# Nanobody variants against DNA-directed RNA polymerase subunit F

Target, DNA-directed RNA polymerase subunit F: MSDKMSDKEFVDFATVRDLLLDARERRGELSYEQKVALFHAEWAASENRGGIKTDSAIFKLLVNSLAENEKLSKHPEVCAKIAELMPTRVEDVRVIIASKRIAMDTPEIEEIIDIVRKIIL

Starting nanobody (VHH): QLQLVESGGGLVQAGGSMRLSCAASRNIDFLSVGWHRQAPGKQRELVAKILLTIITYADSVKGRFTISRDNTKNTVYLQMNSLKVEDTAVYYCAARDLETAEYYWGQGTQVTVSS

Computed backbone of the complex, before any changes:
């Protein structure tokens, strides 16, 4: 039997916010780490930044564009992290990719930054 | 609901040139568009693609093939120069919608390089 459904979607901040709010309603309290994640997700998904739908569309566009890079396509979690943080400096990208030991030189990282800038500007 | 229509294939002598066109039924600004080929008895392989301003080529075609696009015509081109018999294949235009991650394929066009 072949598994033709190997698509995995990474969760954006608006989705994280809604999941955590649902958990709080069911349980009445969040852990410390969950509270920090909720505050971050609410900030990232605020209506003043074009609302949840706009943030989700930009997030998906970034994740999908970053996944076109051969080295990043093997690490969808890194694509999601870059899409969340929207780094514009080489050193910021290096921190993100170092956790998965992805080897990229400065020109390769500049391509990633160009993708981020093209989509958000 | 993206349609891709290839044109330009056919028969050409080794050392010759040919240009393939891929017309998209809508705007291509947020598409990753490229060309794949499948020779008889071989697996389909990427030939070239455009993602935003980033162009990628397979090693076997670098320096001989050029991919380009005209966003005003919603069309992507593959200029093939210095053709070799081993370039003989069915060439497929393929696109990935960067907003939805959906893939779209054309029906393919035959390129035959004779010695």
């Amino acid at each position: 039997m072949s598994d033709k459904m190997s698509d995995k979607e990474f969760v954006d901040f608006a989705t994280v916010r809604d999941l955590l709010l649902d958990a709080r309603e069911r349980r009445g309290e969040l852990s410390y780490e969950q509270k920090v994640a909720l505050f971050h997700a609410e900030w990232a998904a605020s209506e003043n930044r074009g609302g949840i739908k706009t943030d989700s569309a930009i997030f998906k566009l970034l994740v999908n564009s970053l996944a076109e890079n051969e080295k990043l396509s093997k690490h969808p979690e890194v694509c999601a992290k870059i899409a969340e943080l929207m780094p514009t400096r080489v050193e910021d990208v290096r921190v993100i990719i170092a956790s998965k030991r992805i080897a990229m030189d400065t020109p390769e990282i500049e391509e990633i930054i160009d993708i981020v800038r093209k989509i958000i500007l | 609901q993206l349609q891709l229509v290839e044109s330009g294939g056919g028969l050409v002598q080794a050392g010759g040139s040919m240009r393939l066109s891929c017309a998209a039924s809508r705007n291509i600004d947020f598409l990753s568009v490229g060309w794949h080929r499948q020779a008889p008895g071989k697996q389909r392989e990427l030939v070239a693609k455009i993602l935003l301003t980033i162009i990628t080529y397979a090693d076997s075609v670098k320096g001989r093939f050029t991919i380009s696009r005209d966003n005003t015509k919603n069309t992507v081109y593959l200029q093939m120069n210095s053709l070799k018999v081993e370039d003989t294949a069915v060439y497929y235009c393929a696109a990935r919608d960067l907003e939805t991650a959906e893939y779209y394929w054309g029906q393919g066009t035959q390129v035959t390089v004779s010695s």

The site was a helical surface of the target formed by two stretches: K60, L61, N64, S65, A67 and E68 in one, and E111, D114, I115, K118 and I119 in the other. Residues are numbered sequentially along each chain, without an antibody numbering scheme. All structures and outcomes here are computed predictions, and none was checked by experiment.

In the starting design, binder S32 hydrogen-bonded to target E68, while binder K49 and R96 formed salt bridges with it. The binder's CDR2 laid L51, L52 and I54 against target I115, its CDR1 reached target L61, and its CDR3 hydrogen-bonded to target N64. Each variant below was made from the best design up to that point, called the baseline, and compared with it. All edits are in the binder.

1. R96Q and L98P changed CDR3. R96 had formed a salt bridge with target E68 and a hydrogen bond to the backbone of target N64, and L98 had bonded to N64 through its own backbone. The variant scored far below the starting design and could not be placed reliably on the target. Glutamine lacks the charge for a salt bridge and proline restricts the backbone, so either edit could have disrupted the loop.

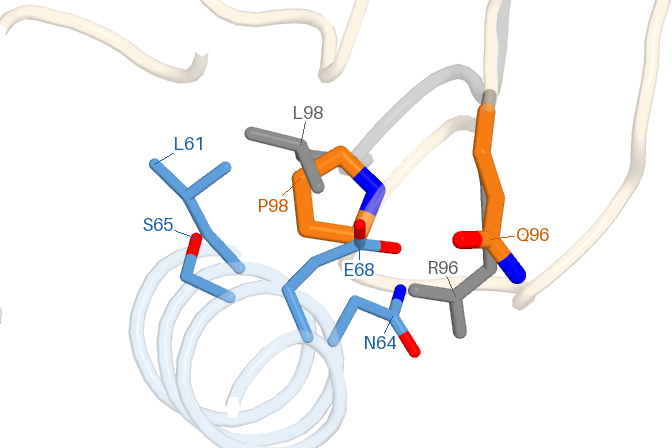
R96Q and L98P overlaid on the earlier pose near target L61, N64, S65 and E68, with old side chains in gray, new ones in orange and target residues in blue. Throughout, dashed lines are the polar contacts of just the one model drawn; the description keeps to bonds found in a majority of the models.

2. F30T replaced the CDR1 ring that rested on target L61, and L98V shortened the residue whose backbone bonded to target N64. Predicted affinity fell sharply, and no dependable binding geometry emerged. Both new side chains are smaller and branch close to the backbone, which may have cost nonpolar coverage or altered the loops.

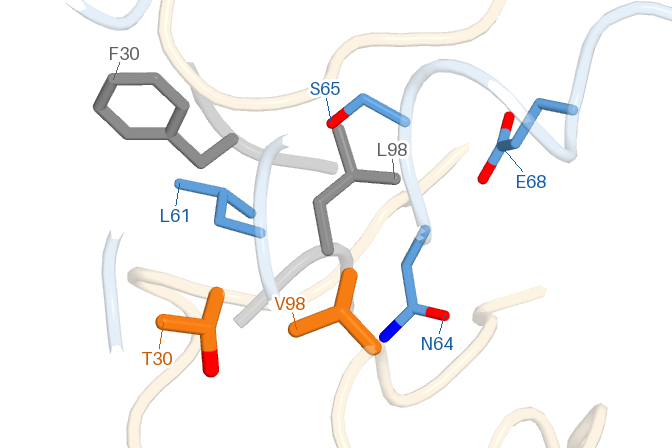
F30T and L98V beside target L61, N64, S65 and E68.

3. F30D put an acid in place of the ring on target L61, while E99D shortened a residue that only grazed target K60, L61 and N64. This pair scored far below the baseline, with its position on the target unresolved. Placing a charge against leucine was a plausible cause, although neither edit was tried alone.

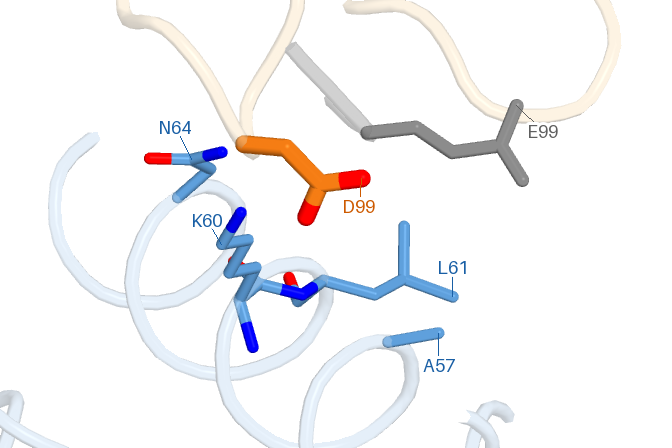
E99D overlaid on the earlier pose, with target A57, K60, L61 and N64.

4. L51F enlarged a CDR2 residue that lay against target S65, E68 and I115. Predicted affinity rose, and the variant became the baseline. The new ring contacted target S65 and E68. Elsewhere, binder D29 gained a salt bridge with target K118 and binder F30 reached target K118 and I119, while binder R96 lost its hydrogen bond to the target N64 backbone. The broad ring probably fitted this helical surface better, and the changes in other loops suggest that the whole nanobody settled differently.

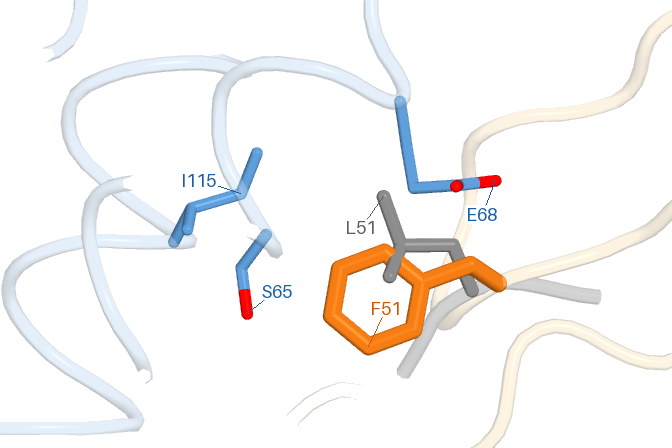
L51F with target S65, E68 and I115.

5. T53R and T100Y replaced two threonines with larger residues. T53 had hydrogen-bonded to target E111, and T100 had only brushed target K60. The variant scored below the baseline. R53 formed a salt bridge with target D114 in place of the E111 bond, and Y100 found no lasting partner. The exposed ion pair may have been worth too little to offset the added bulk at one or both positions.

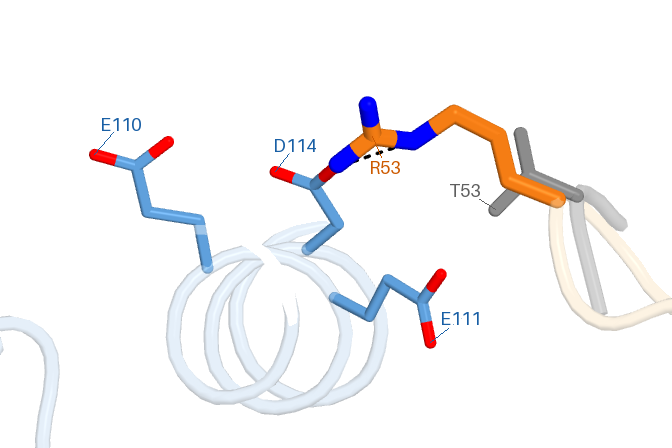
T53R near target E110, E111 and D114.

6. F30L exchanged the ring that now touched target L61, K118 and I119 for a smaller nonpolar side chain. Predicted affinity fell. L30 made no persistent contact with the target, which suggests that leucine could not fill the ring's space as the nanobody sat in this baseline.

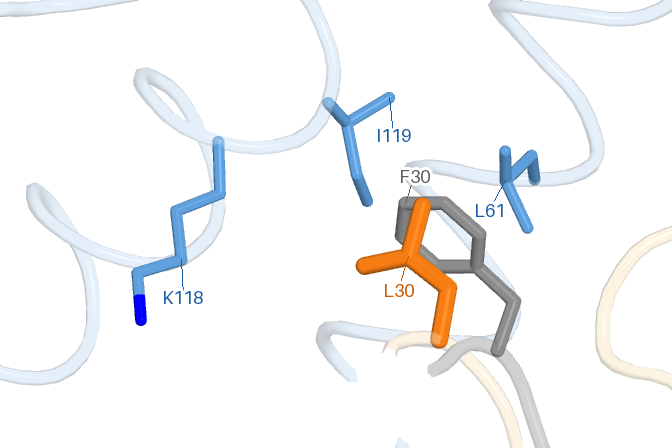
F30L with target L61, K118 and I119.

7. F30W enlarged the ring lying on target L61, K118 and I119, and F51R replaced the ring on target S65 and E68 with a positive side chain. Together they scored below the baseline. W30 kept target L61 and I119, while R51 lay against target E68, formed a salt bridge with it and bonded to its backbone. Binder R96 regained its bond to target N64, but binder D29, T53 and I54 lost their contacts with target K118, E111 and E68, respectively. Another positive charge beside E68 may have added too little to repay those losses, though the tryptophan could also have contributed.

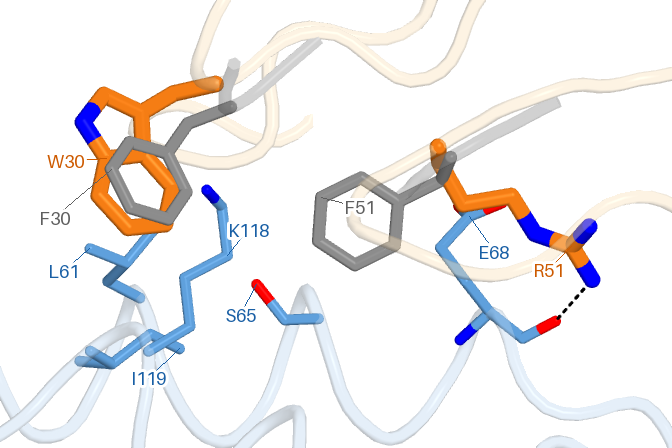
F30W and F51R among target L61, S65, E68, K118 and I119.

8. F51E made an acid of the residue resting on target S65 and E68, and T53G removed the side chain that bonded to target E111. Predicted affinity fell steeply, leaving no trustworthy model of the complex. Repulsion between binder E51 and target E68 was a likely factor, but this pair could not show what the glycine did.

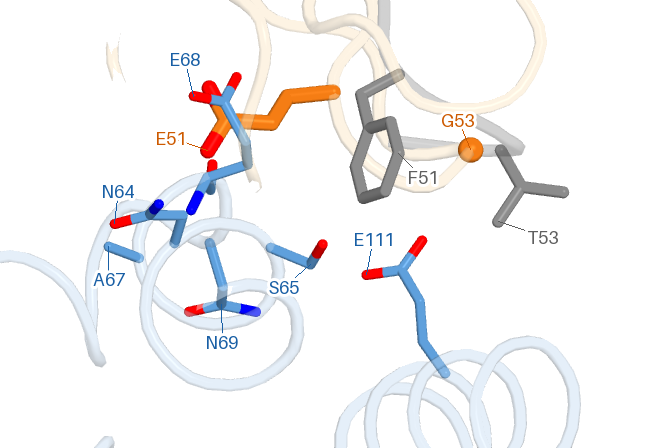
F51E and T53G overlaid on the earlier pose, near target N64, S65, E68 and E111.

9. F51N put a small, neutral amide where the ring had met target S65 and E68. The variant scored far below the baseline, and its placement was uncertain. Because no charge was introduced, the result suggests that position 51 needed bulk and nonpolar surface against the helix.

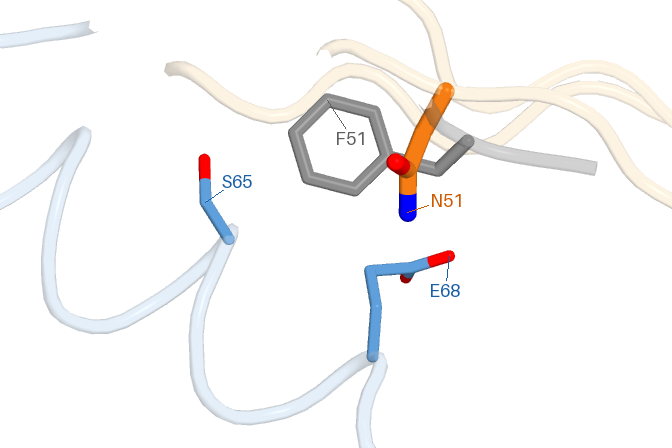
F51N beside target S65 and E68.

10. S32A removed the binder hydroxyl that bonded to target E68, and F51N again replaced the ring on target S65 and E68. There was a large fall in predicted affinity, with no settled binding arrangement. F51N had been enough to do this alone, so the value of the serine remained unknown.

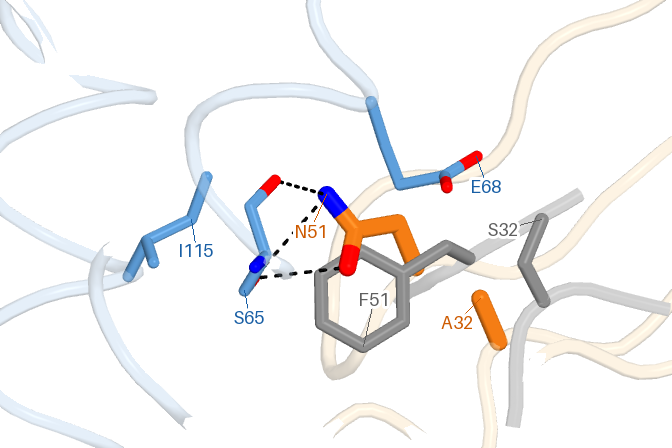
S32A and F51N with target S65, E68 and I115.

11. E99L gave a nonpolar side chain to a CDR3 position that leaned on target L61. It scored below the baseline, even though L99 kept that contact and added target A57. The contacts did not explain the result.

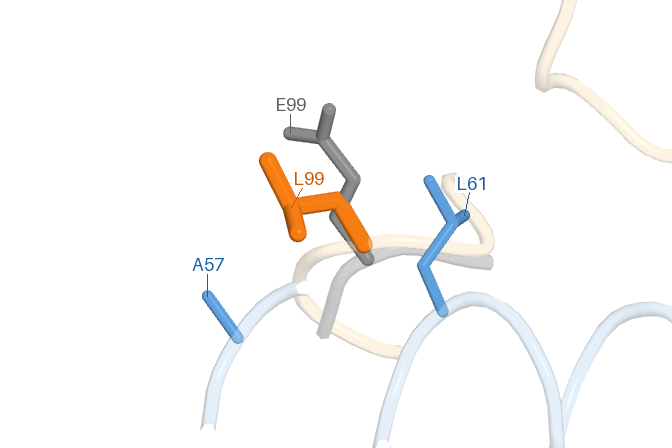
E99L next to target A57 and L61.

12. T56H changed a CDR2 residue that made only glancing contact with target E70. Predicted affinity was essentially unchanged, and the edit was not carried forward. H56 did form a hydrogen bond to target E70. At the rim of the site, that bond probably did little more than replace bonds to water.

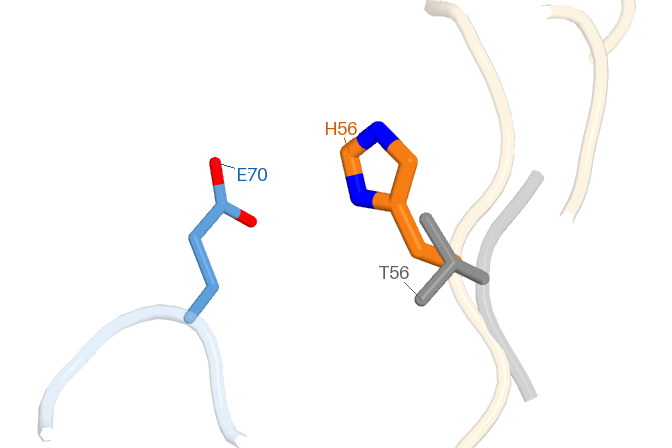
T56H and target E70.

13. A101R placed a long, charged side chain where alanine had scarcely reached target N64. The variant scored below the baseline. R101 lay against target Y32 and N64, hydrogen-bonded to that tyrosine and formed a salt bridge with target E33, while binder D29 lost its bridge to target K118. Reaching beyond the main site may have shifted the nanobody, or the cost of ordering a flexible arginine may have outweighed its new contacts.

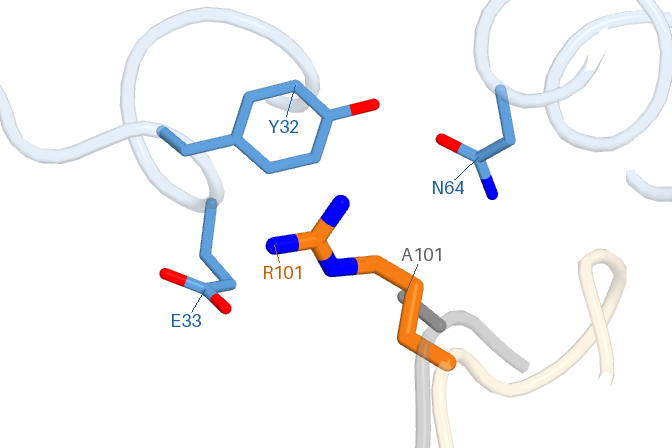
A101R with target Y32, E33 and N64.

14. L52I moved the branch point of a CDR2 side chain that rested on target K118. Predicted affinity fell. I52 still touched that lysine, but the salt bridge from binder D29 to it disappeared. Since leucine and isoleucine match in size and are both nonpolar, side-chain shape probably made the difference.

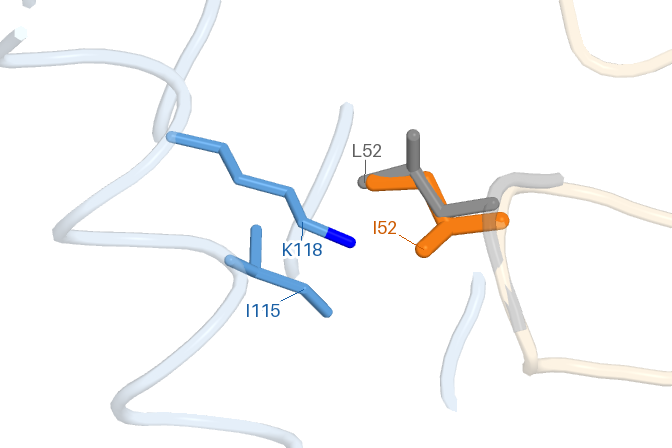
L52I near target I115 and K118.

15. I28V trimmed a CDR1 residue with no regular target contact. It came with L98P, at a residue that bonded through its backbone to target N64 and lay across target N64, S65 and E68. The pair scored below the baseline. V28 also stayed clear of the target, and P98 kept the N64 and S65 interactions but lost E68. Binder R96 recovered its bond to target N64, whereas binder D29, T53 and I54 parted from target K118, E111 and E68, respectively. Proline thus appeared compatible with the backbone bond but may have covered the helix less well, and an effect of V28 on loop shape could not be excluded.

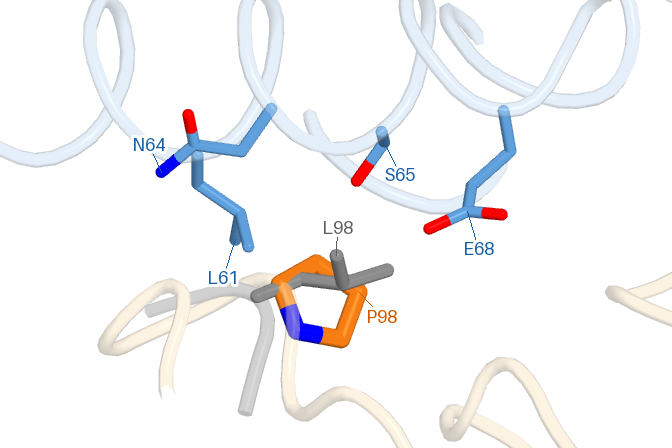
L98P against target L61, N64, S65 and E68.

16. L52I altered the residue on target K118, and L98G removed the side chain spanning target N64, S65 and E68. Predicted affinity fell a long way, and the complex could not be modelled with confidence. L52I alone had cost less, which pointed to the glycine as a further liability, probably through lost packing and a looser CDR3.

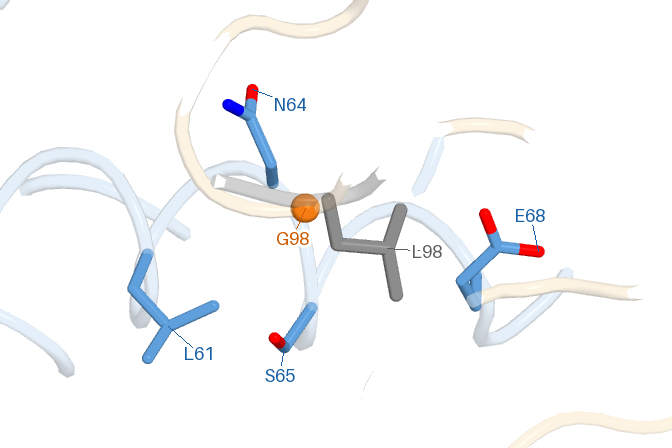
L98G with target L61, N64, S65 and E68.

17. L98D introduced an acid at the position that bonded to target N64 and covered target N64, S65 and E68. The variant scored far below the baseline and had no well-defined position on the target. Aspartate offers little nonpolar surface and would sit close to the negative charge of target E68, so lost packing and repulsion were both likely.

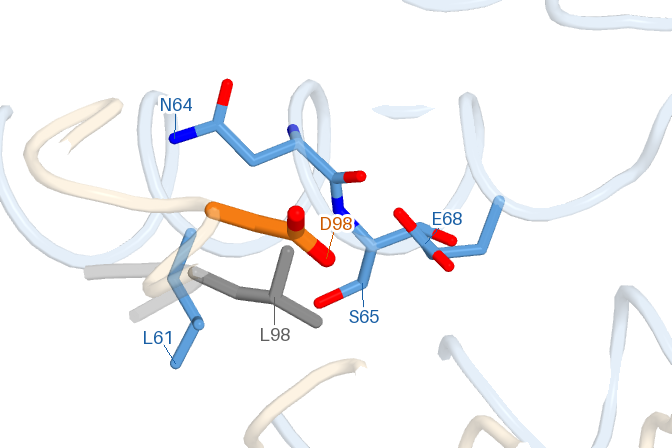
L98D overlaid on the earlier pose, beside target L61, N64, S65 and E68.

18. T53G and I54T reduced two neighbouring CDR2 side chains. T53 had hydrogen-bonded to target E111, and I54 had touched target E68, E111 and I115. Predicted affinity rose, and both edits joined L51F in the baseline. G53 only skimmed target K118, and T54 kept just target E111. However, binder L52 gained a backbone hydrogen bond to target K118 and contact with target I119, and binder K49 bonded to the target E68 backbone. Binder D29 lost its bridge to target K118, and binder F30 left target K118 and I119. Glycine allows backbone angles that threonine disfavours and may have let CDR2 settle more closely, although this variant did not separate the two edits.

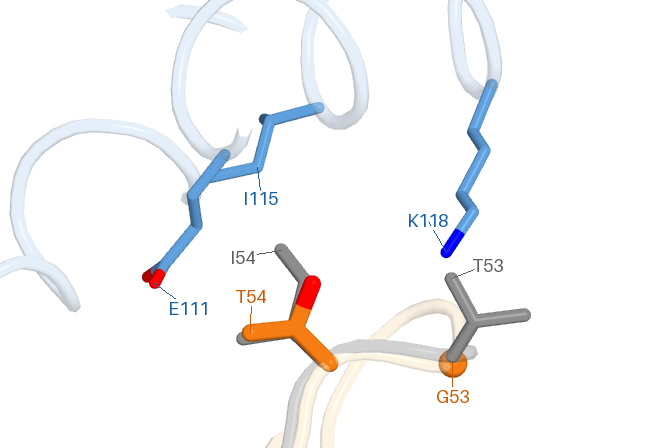
T53G and I54T near target E111, I115 and K118, with the earlier binder overlaid on the new pose.

19. F30L replaced a ring that now touched only target L61, and T54I restored isoleucine where threonine lay against target E111. The variant scored above the baseline, and both edits were kept. L30 held the contact with target L61, and I54 covered target I115 as well as E111. Binder E99 gained a backbone hydrogen bond to target N64, while binder R96 stopped packing against that residue. Renewed nonpolar contact with target I115 may have helped, and leucine may have sufficed at position 30 once only target L61 needed covering. This design differed from variant 6 only by T53G, so the glycine was favourable, at least alongside binder L30.

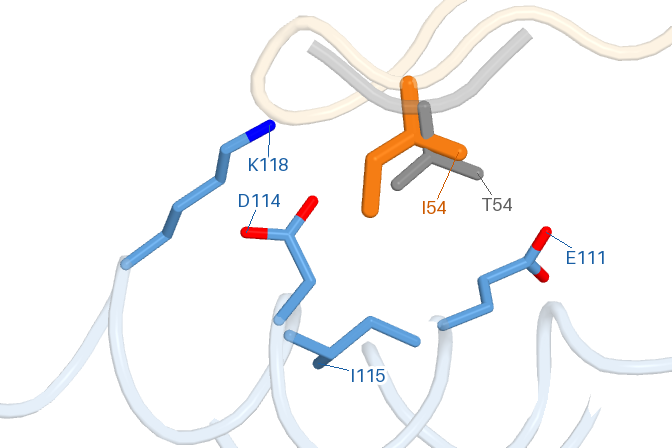
T54I with target E111, D114, I115 and K118.

Variant 19 was the best design overall. It carried F30L, L51F and T53G relative to the starting nanobody, scored far above it and had a confidently predicted interface.

Final sequence: QLQLVESGGGLVQAGGSMRLSCAASRNIDLLSVGWHRQAPGKQRELVAKIFLGIITYADSVKGRFTISRDNTKNTVYLQMNSLKVEDTAVYYCAARDLETAEYYWGQGTQVTVSS

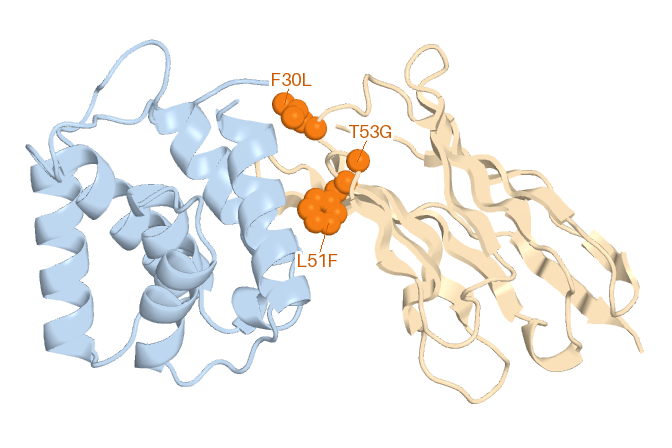
The whole final complex, with the target in pale blue, the binder in pale orange and the side chains that differ from the start as orange spheres.

The predictions favoured a binder that surrounded target E68 with polar partners and flanked them with nonpolar side chains. In the final design, binder K49 and R96 supplied the positive charges and binder S32 a hydroxyl, while binder R96 and the backbones of binder L98 and E99 hydrogen-bonded to target N64. The case for keeping S32, K49 and R96 rested mainly on these contacts, since none was edited alone. The evidence was firmer for the two binder residues packed against target E68: position 51 did best with phenylalanine, and no variant that replaced leucine at position 98 matched its baseline.

Along the target's other stretch, the predictions favoured binder leucine at 52 against target K118 and I119, glycine at 53, and isoleucine at 54 over target E111 and I115. Binder position 30 did best with a nonpolar side chain on target L61, and whether leucine served there depended on CDR2, so those loops are best judged together.

The main things to avoid were small polar or acidic residues at binder position 51 and aspartate or glycine at 98, and probably polar residues at 30, although these appeared only in paired edits. New contacts at the rim, from binder positions 56, 99 and 101, did not raise predicted affinity. The modelled gains appeared to come from how closely the loops fitted the central helical surface.